# A nanobody against an acyl-CoA thioesterase

An arginine wedged between two aspartates marks one edge of this site on the acyl-CoA thioesterase of Nakamurella alba. The rest is a helical stretch of leucines and polar residues, with neighboring loops and strands. All structures and binding outcomes here came from computation, and none was measured at the bench.

Target sequence: MTRPEPPVLAQFPVRQLHRTRWADNDSYGHLNNTVHNQLFDTAVNTWLLETCGAELRAADSIGIVAETSVHFLAEAAYPADVTVAVGVEHRGRSSVVYRVAIFTGAGTPDEIACSVGRFVHVYVDRDTRRPVPMPAAVAAAADGIRLA

Starting nanobody: QVQLVESGGGLVQPGGSLRLSCAASGSDFSVGRYGWYRQAPGKQRELVAHIKTSGSTKYADSVKGRFTISRDNAKNTVYLQMNSLKPEDTAVYYCNEKRLGFSRSSGGRPYEVESWGQGTQVTVSS

The predicted pose of the binder on its target:
């Protein structure tokens, strides 16, 4: 398995500031490794809701998580805020492969990439759960945030 | 909170017709998906007809050609026109709504919300 290149924040069109919580730290004083994936999930879904909410509410399809992966690069911890970065690596007819990353110190000389990963949605019919084309608004939104 | 109120049930002779109505309130009707289900005594509840936000419809094989589901977004009402009724159509008919909910406090993930009416009795007998 090839180690991914370190992410560069400038490559990600979507950047969201997320606050950390005391409860996010594990007993070693750093964000629990599962918190990274929770932050990715929240960032992708809130971006979709803000960008495509009306179309998502009316759609006969729904995006479900097909795959996630995370590579941990540096530690992050409460009380530092983190920047969750989202871009699209690949968009198929039914799937979107998001590249996701977490940074501390974004936009400062102390910027550090803490994790990088993949977060994959597959759009399925809400009733049959078989793969279907994603809503046009989702496709357009995903195309608008391809990695630079 | 969504409320679904069915009406139009009753006693009818074989070969007759009835029109069921389901008035929806408490939510945005235009993004809801609606269905009619029925349950006869001793049997499982079964889908009769379904209509999506697009207006696309599906029917149980037992009612195709006899029943028509429709929606009127201006009146927030779903209808089931039942023609050529048979004794085997005797059941309590339930209106069902399915919609997607979203909550920022739960991370923006969509979830399905389902609501049911109280039901209306349809009896087909001579």
């Amino acid at each position: 398995m090839t180690r991914p290149e370190p992410p560069v924040l400038a490559q990600f069109p979507v950047r969201q500031l997320h606050r950390t919580r005391w409860a996010d730290n594990d007993s070693y004083g750093h964000l629990n490794n599962t918190v990274h994936n929770q932050l990715f999930d929240t960032a992708v879904n809130t971006w979709l809701l803000e960008t495509c909410g009306a179309e998502l509410r009316a759609a006969d399809s729904i995006g479900i998580v097909a795959e996630t992966s995370v590579h941990f690069l540096a530690e992050a911890a409460y009380p530092a805020d983190v920047t969750v970065a989202v871009g699209v690596e690949h968009r198929g007819r039914s799937s979107v492969v998001y590249r996701v990353a977490i940074f501390t110190g974004a936009g400062t000389p102390d910027e550090i990439a803490c994790s990088v990963g993949r977060f994959v949605h597959v759009y399925v019919d809400r009733d049959t759960r078989r793969p279907v084309p994603m809503p046009a608004a989702v496709a357009a939104a995903a195309d608008g945030i391809r990695l630079a | 909170q969504v409320q679904l109120v069915e009406s139009g049930g009753g006693l009818v002779q074989p070969g007759g017709s009835l029109r069921l109505s389901c008035a929806a309130s408490g939510s945005d009707f235009s993004v809801g998906r609606y269905g009619w289900y029925r349950q006869a005594p001793g049997k499982q509840r079964e889908l009769v007809a379904h209509i999506k936000t697009s207006g696309s419809t599906k029917y149980a094989d037992s009612v195709k050609g006899r029943f028509t589901i429709s929606r009127d977004n201006a009146k927030n009402t779903v209808y089931l026109q039942m023609n050529s009724l048979k004794p085997e159509d005797t059941a309590v008919y339930y209106c069902n709504e399915k919609r997607l909910g979203f909550s920022r406090s739960s991370g923006g993930r969509p979830y399905e919300v389902e609501s049911w009416g109280q039901g209306t009795q349809v009896t087909v007998s001579s």

Numbering is sequential along each chain, without an antibody scheme. Substitutions were always in the nanobody, and each candidate was built on the current lead and compared with it.

## Candidate 1

R33K+R99N+L100V+G108A was made from the starting design. In CDR1, R33 formed salt bridges with target D60 and D127 and, like L100 in CDR3, lay against target R126. R99 had no steady partner, and G108 grazed target N45 and T46.

Predicted binding was much weaker, and the nanobody could not be placed reliably. Lysine may not span the aspartates as arginine does, though no substitution was isolated.

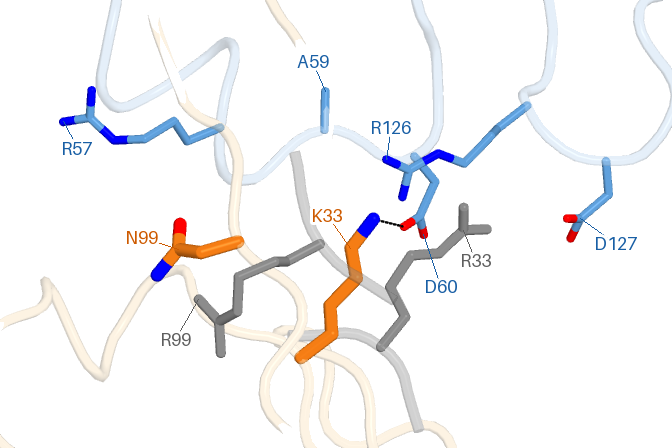
R33K and R99N near target D60, R126 and D127, with old side chains gray, new ones orange and target residues blue. Each close-up shows one of several predicted models, with close polar atoms joined by dashes; the discussion ignores those that don't recur across predictions.

## Candidate 2

K52R+S106T+G108L+P110G changed CDR2 and CDR3. K52 met target D60 and paired with D125, S106 was free, G108 skimmed the target helix, and P110 rested on target I62.

The result was a large predicted loss. R52 added a salt bridge to target D127, and L108 reached target N45, L48 and L49. T106 and G110 held nothing, however, and nanobody R104 lost its salt bridge to target E50. Replacing the rigid proline may have loosened CDR3.

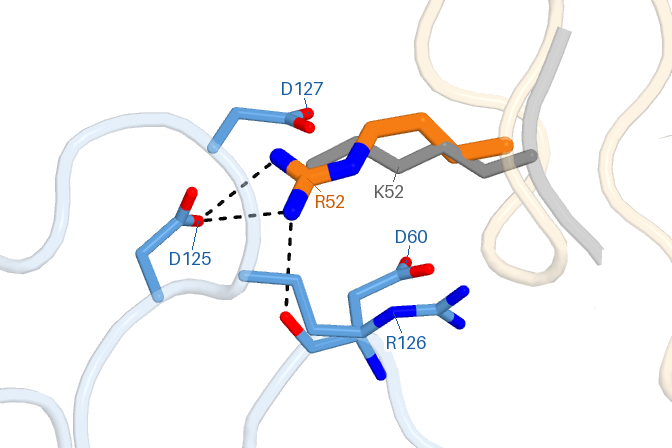
K52R beside target D60, D125, R126 and D127.

## Candidate 3

In T53S+E112Y, the old threonine of CDR2 hydrogen-bonded to the backbone of target A58, while the CDR3 glutamate only brushed target R126.

The pair was computed to be highly unfavorable, with no dependable binding position. Serine keeps the hydroxyl, so the earlier contacts offer no clear explanation.

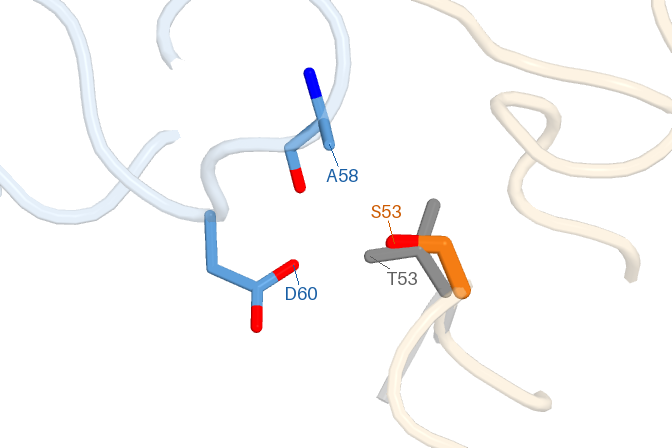
T53S, overlaid on the earlier pose, near target A58 and D60.

## Candidate 4

K52R+R99E+S106T+P110G altered the lysine paired with target D125, two residues without steady partners, and the proline against target I62.

Predicted binding was sharply reduced, and the docking became uncertain. Three substitutions were shared with candidate 2, so the charge reversal at 99 could not be singled out.

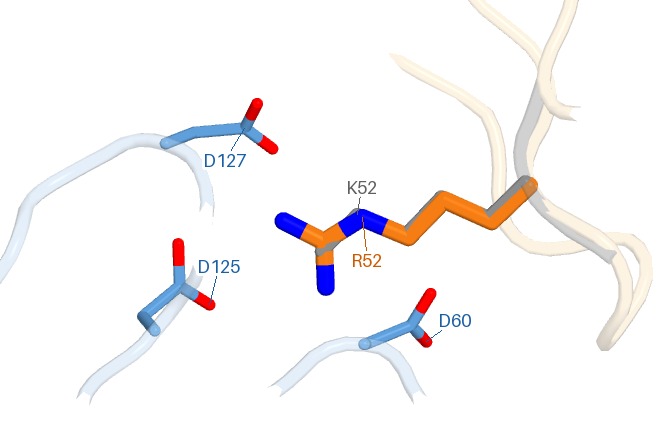
K52R, overlaid on the earlier pose, near target D60, D125 and D127.

## Candidate 5

T53N+F102Y+R109K+E112F involved much of the interface. T53 bonded to the target A58 backbone, and F102 in CDR3 sat against target L49, L56 and R57. R109 paired with target D41, and E112 lay just within reach of target R126.

Predicted binding was stronger, and this became the current lead. N53 kept the backbone bond. Y102 kept its neighbors and added a backbone hydrogen bond with target R57. K109 retained the salt bridge and leaned on target N45, F112 grazed target I62, R126 and R129, and nanobody L100 reached target I62. Preserving the old interactions while adding others plausibly helped, but credit belonged to the set.

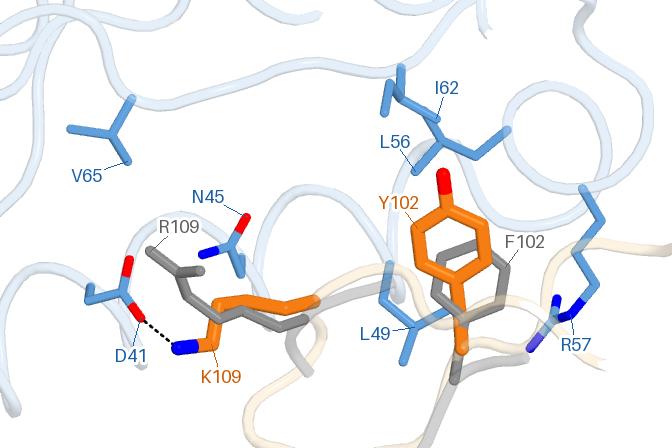
F102Y and R109K among target D41, N45, L49, L56, R57 and I62.

## Candidate 6

G108L+F112D, made on the new lead, replaced two residues in light contact: G108 with target N45, T46 and L49, and F112 with target I62, R126 and R129.

The modelled interface deteriorated greatly. L108 settled against the helix, D112 paired with target R126, and nanobody G107 gained a backbone hydrogen bond with target N45. Yet Y102 lost target L56 and its bond to R57, and R104 let go of target E50. The new contacts may have pulled CDR3 out of position.

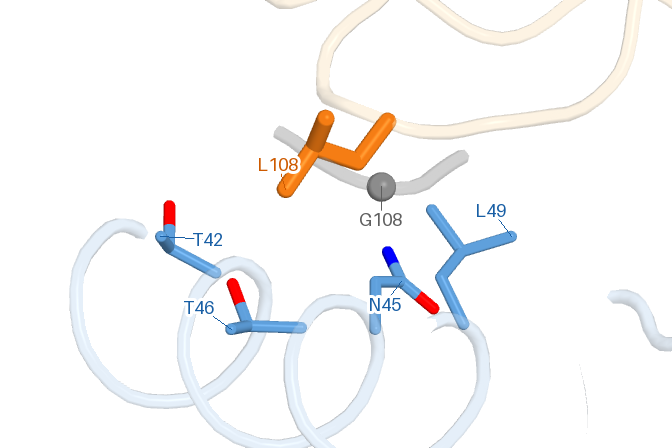
G108L against target T42, N45, T46 and L49.

## Candidate 7

R33A+S103D changed the arginine bridging target D60 and D127 and a CDR3 serine that skimmed target L49.

A large predicted loss followed. A33 only brushed target R126, and D103 found no new partner. Nanobody K52 picked up target D60 and D125, and S54 bonded to target D60, but these apparently could not replace the arginine's salt bridges. An unpaired charge beside a leucine may also have hurt.

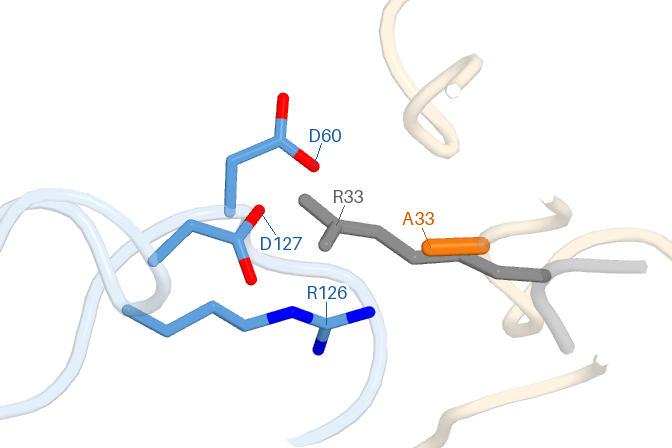
R33A near target D60, R126 and D127.

## Candidate 8

Y102T+P110N replaced the ring lying on target L49, L56 and R57 and the proline on target I62.

Predicted binding was far weaker, with no trustworthy arrangement of the chains. Both new side chains were small and polar, probably a poor match for these largely nonpolar surfaces.

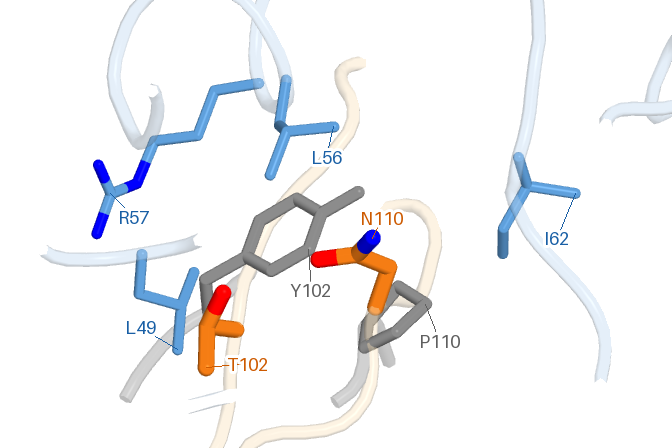
Y102T and P110N with target L49, L56, R57 and I62.

## Candidate 9

R33E+Y102I changed the partner of target D60 and D127 along with the tyrosine at the target's leucine patch.

This was computed to be strongly unfavorable, and no convincing complex emerged. Glutamate could complement target R126, but the aspartates would likely repel it. Isoleucine also lacks the ring's broad face.

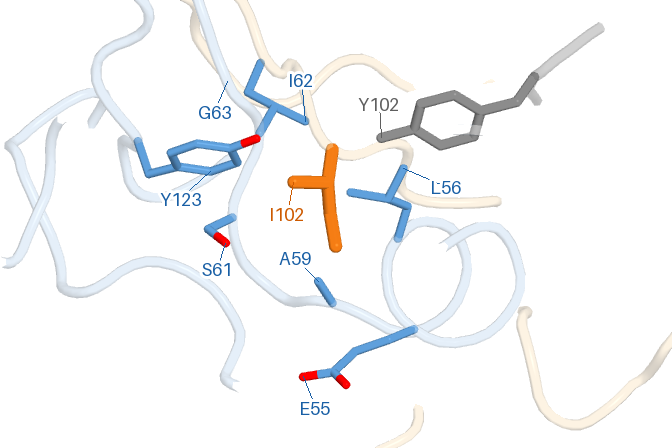
Y102I, overlaid on the earlier pose, near target L56, A59 and I62.

## Candidate 10

Before K52R+Y102F+R104G+G108L, K52 was paired with target D127 and R104 with target E50. Y102 covered target L49, L56 and R57, and G108 grazed the helix.

Predicted binding was greatly reduced, and placement was unreliable. Phenylalanine had been accommodated in the starting design, so suspicion fell more on the other substitutions, including removal of the charge facing target E50.

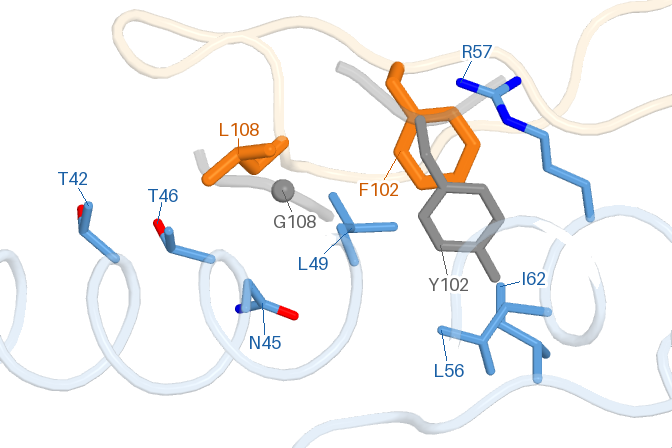
Y102F and G108L near target N45, T46, L49, L56 and R57.

## Candidate 11

K109T+P110M replaced adjacent CDR3 residues. The lysine paired with target D41 and touched N45, and the proline met target I62.

The modelled interface deteriorated severely, leaving no well-defined binding mode. Threonine cannot form a salt bridge, and methionine, though nonpolar, lacks proline's restraint on the backbone.

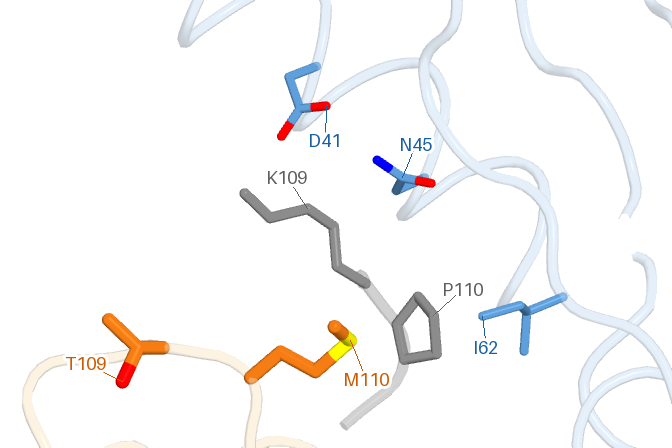
K109T and P110M, overlaid on the earlier pose, near target D41, N45 and I62.

## Candidate 12

K52E+G108V altered the lysine paired with target D127 and the glycine skimming target N45, T46 and L49.

Predicted binding was much weaker, and the nanobody's position was unresolved. A carboxylate facing the target's aspartates was a likely cost, and branched valine may have strained the loop.

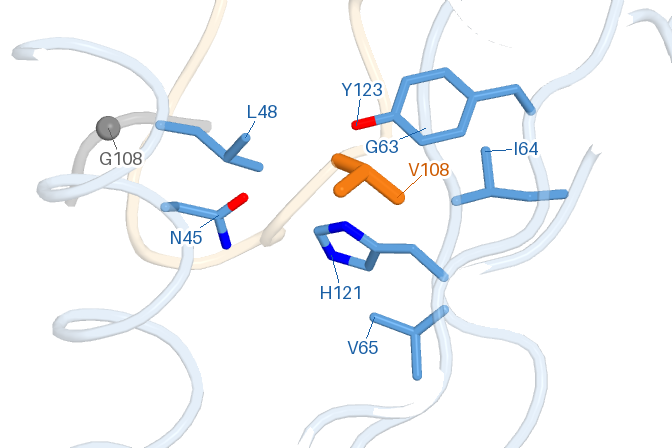
G108V, overlaid on the earlier pose, near target N45, L48 and V65.

## Candidate 13

G108N+F112Y revisited the glycine near target N45, T46 and L49 and the phenylalanine lightly touching target I62, R126 and R129.

This gave a predicted gain and became the current lead. N108 nestled against target N45 and L49 and hydrogen-bonded to T46. Y112 lay along target R126, bonding to its backbone and to R129, and nanobody R33 drew against target D60. Meanwhile L100 lost target I62, and Y102 lost target L56 and its bond to R57.

Neutral hydrogen-bonding groups seemed to suit these polar patches. Y112 had also appeared in candidate 3, however, so any benefit probably depended on its companions.

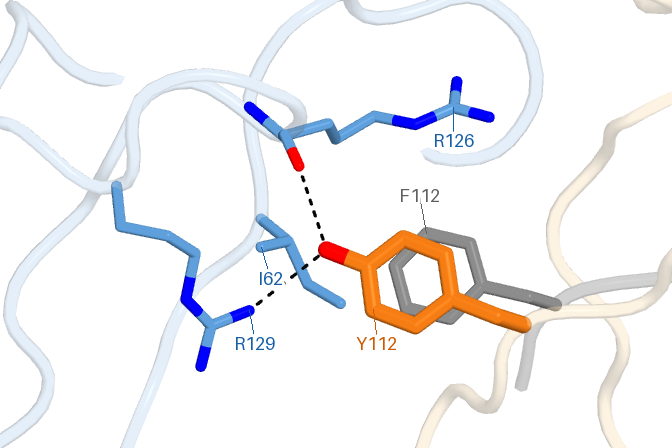
F112Y beside target I62, R126 and R129.

## Candidate 14

K52Y+Y102T+G107Y+N108D was built on that lead. K52 paired with target D127, Y102 lay on target L49 and R57, G107 grazed target T42, N45 and T46, and N108 bonded to target T46.

The set was computed to be very unfavorable and gave no credible docking. Losing a salt bridge and a ring, or adding bulk and charge beside the helix, could each have contributed.

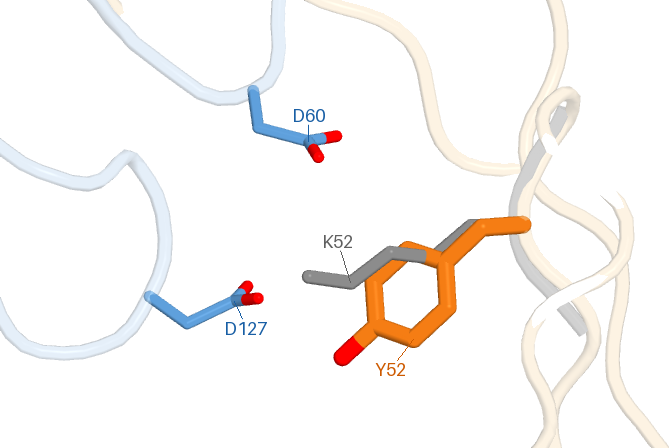
K52Y, overlaid on the earlier pose, near target D60 and D127.

## Candidate 15

R33H+L100A changed two residues resting on target R126, the first also paired with target D60 and D127.

Predicted binding was steeply reduced, with the chains' arrangement in doubt. Histidine is shorter than arginine and mostly neutral, and alanine offers little surface, so this edge probably lost its support.

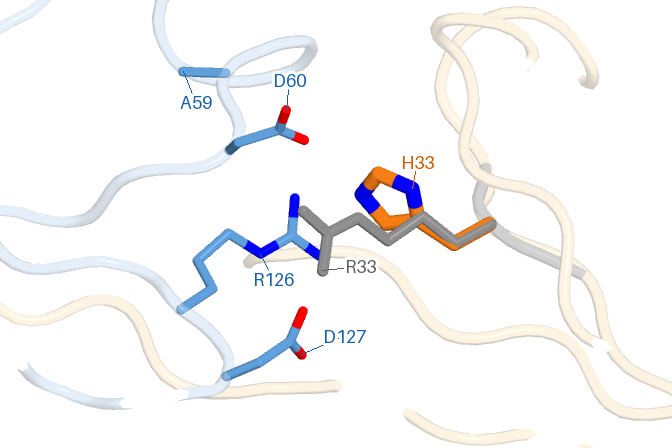
R33H, overlaid on the earlier pose, near target D60, R126 and D127.

## Candidate 16

In K52F+Y102H+K109R+Y112K, the old lysines paired with target D127 and D41, respectively. Y102 met target L49 and R57, and Y112 bonded to target R126 and R129.

The predicted loss was large, and no reliable complex formed. Plausible causes included a lysine facing the target's arginines and the missing charge at 52.

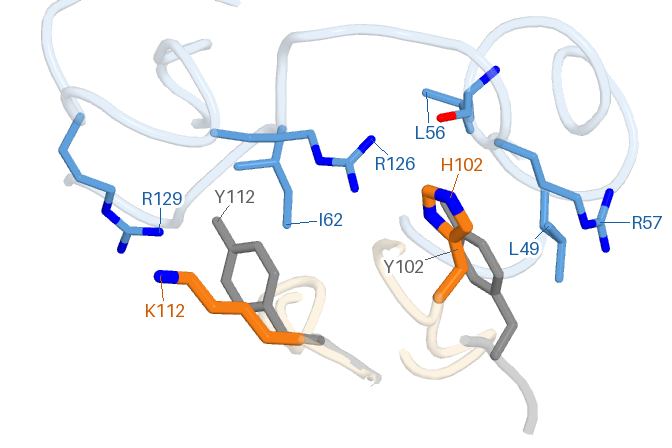
Y102H and Y112K, overlaid on the earlier pose, near target L49, R57, R126 and R129.

## Candidate 17

N53I+Y102I replaced the asparagine bonded to the target A58 backbone and the tyrosine on target L49 and R57.

Predicted binding was far weaker, without a settled orientation. Isoleucine has neither a hydrogen-bonding side chain nor a flat ring, so both positions may have suffered.

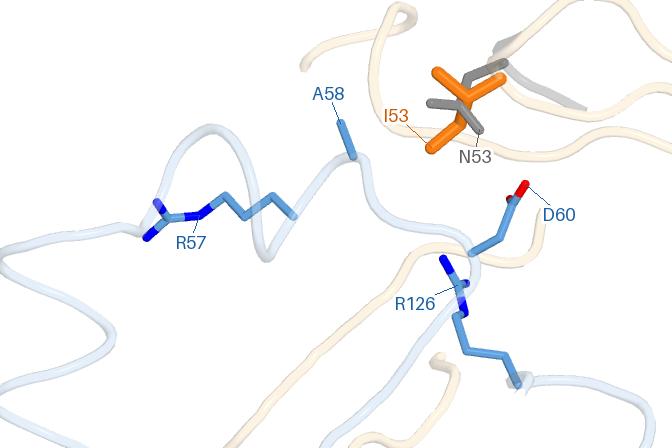
N53I, overlaid on the earlier pose, near target R57, A58 and D60.

## The final design and what the target favors

Candidate 13 was the best overall, carrying T53N+F102Y+G108N+R109K+E112Y relative to the start. Its predicted binding was improved, and its modelled interface was moderately confident.

Final nanobody: QVQLVESGGGLVQPGGSLRLSCAASGSDFSVGRYGWYRQAPGKQRELVAHIKNSGSTKYADSVKGRFTISRDNAKNTVYLQMNSLKPEDTAVYYCNEKRLGYSRSSGNKPYYVESWGQGTQVTVSS

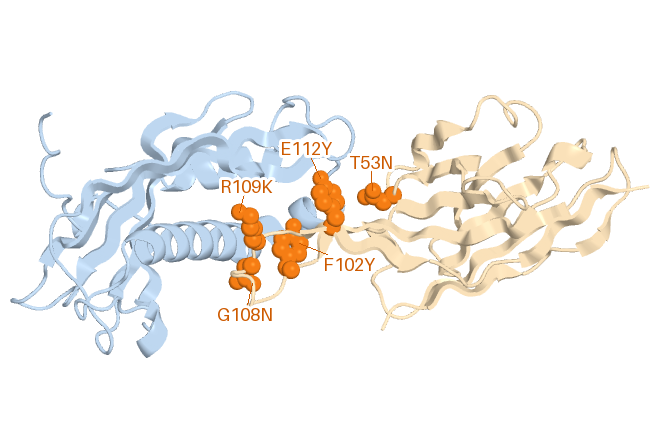
The final complex, with the target pale blue, the nanobody pale orange and side chains that differ from the start as orange spheres.

No substitution was tested alone, so these preferences are inferences. The predictions favored positive side chains facing the target's aspartates: R33 at D60 and D127, K52 at D127, and K109 at D41. They favored tyrosine or phenylalanine at 102 against target L49 and R57, with nonpolar support from V31 at target R57 and A58, L100 at target R126, and P110 at target I62. Neutral hydrogen bonders completed the interface: N53 at the target A58 backbone, N108 at target T46, and Y112 at target R126 and R129.

The predictions disfavored candidates that replaced R33, K52 or P110, shrank L100, put threonine, isoleucine or histidine at 102, or placed leucine or valine at 108. They also argued against trusting an added salt bridge or nonpolar contact without checking what the rest of the interface gave up.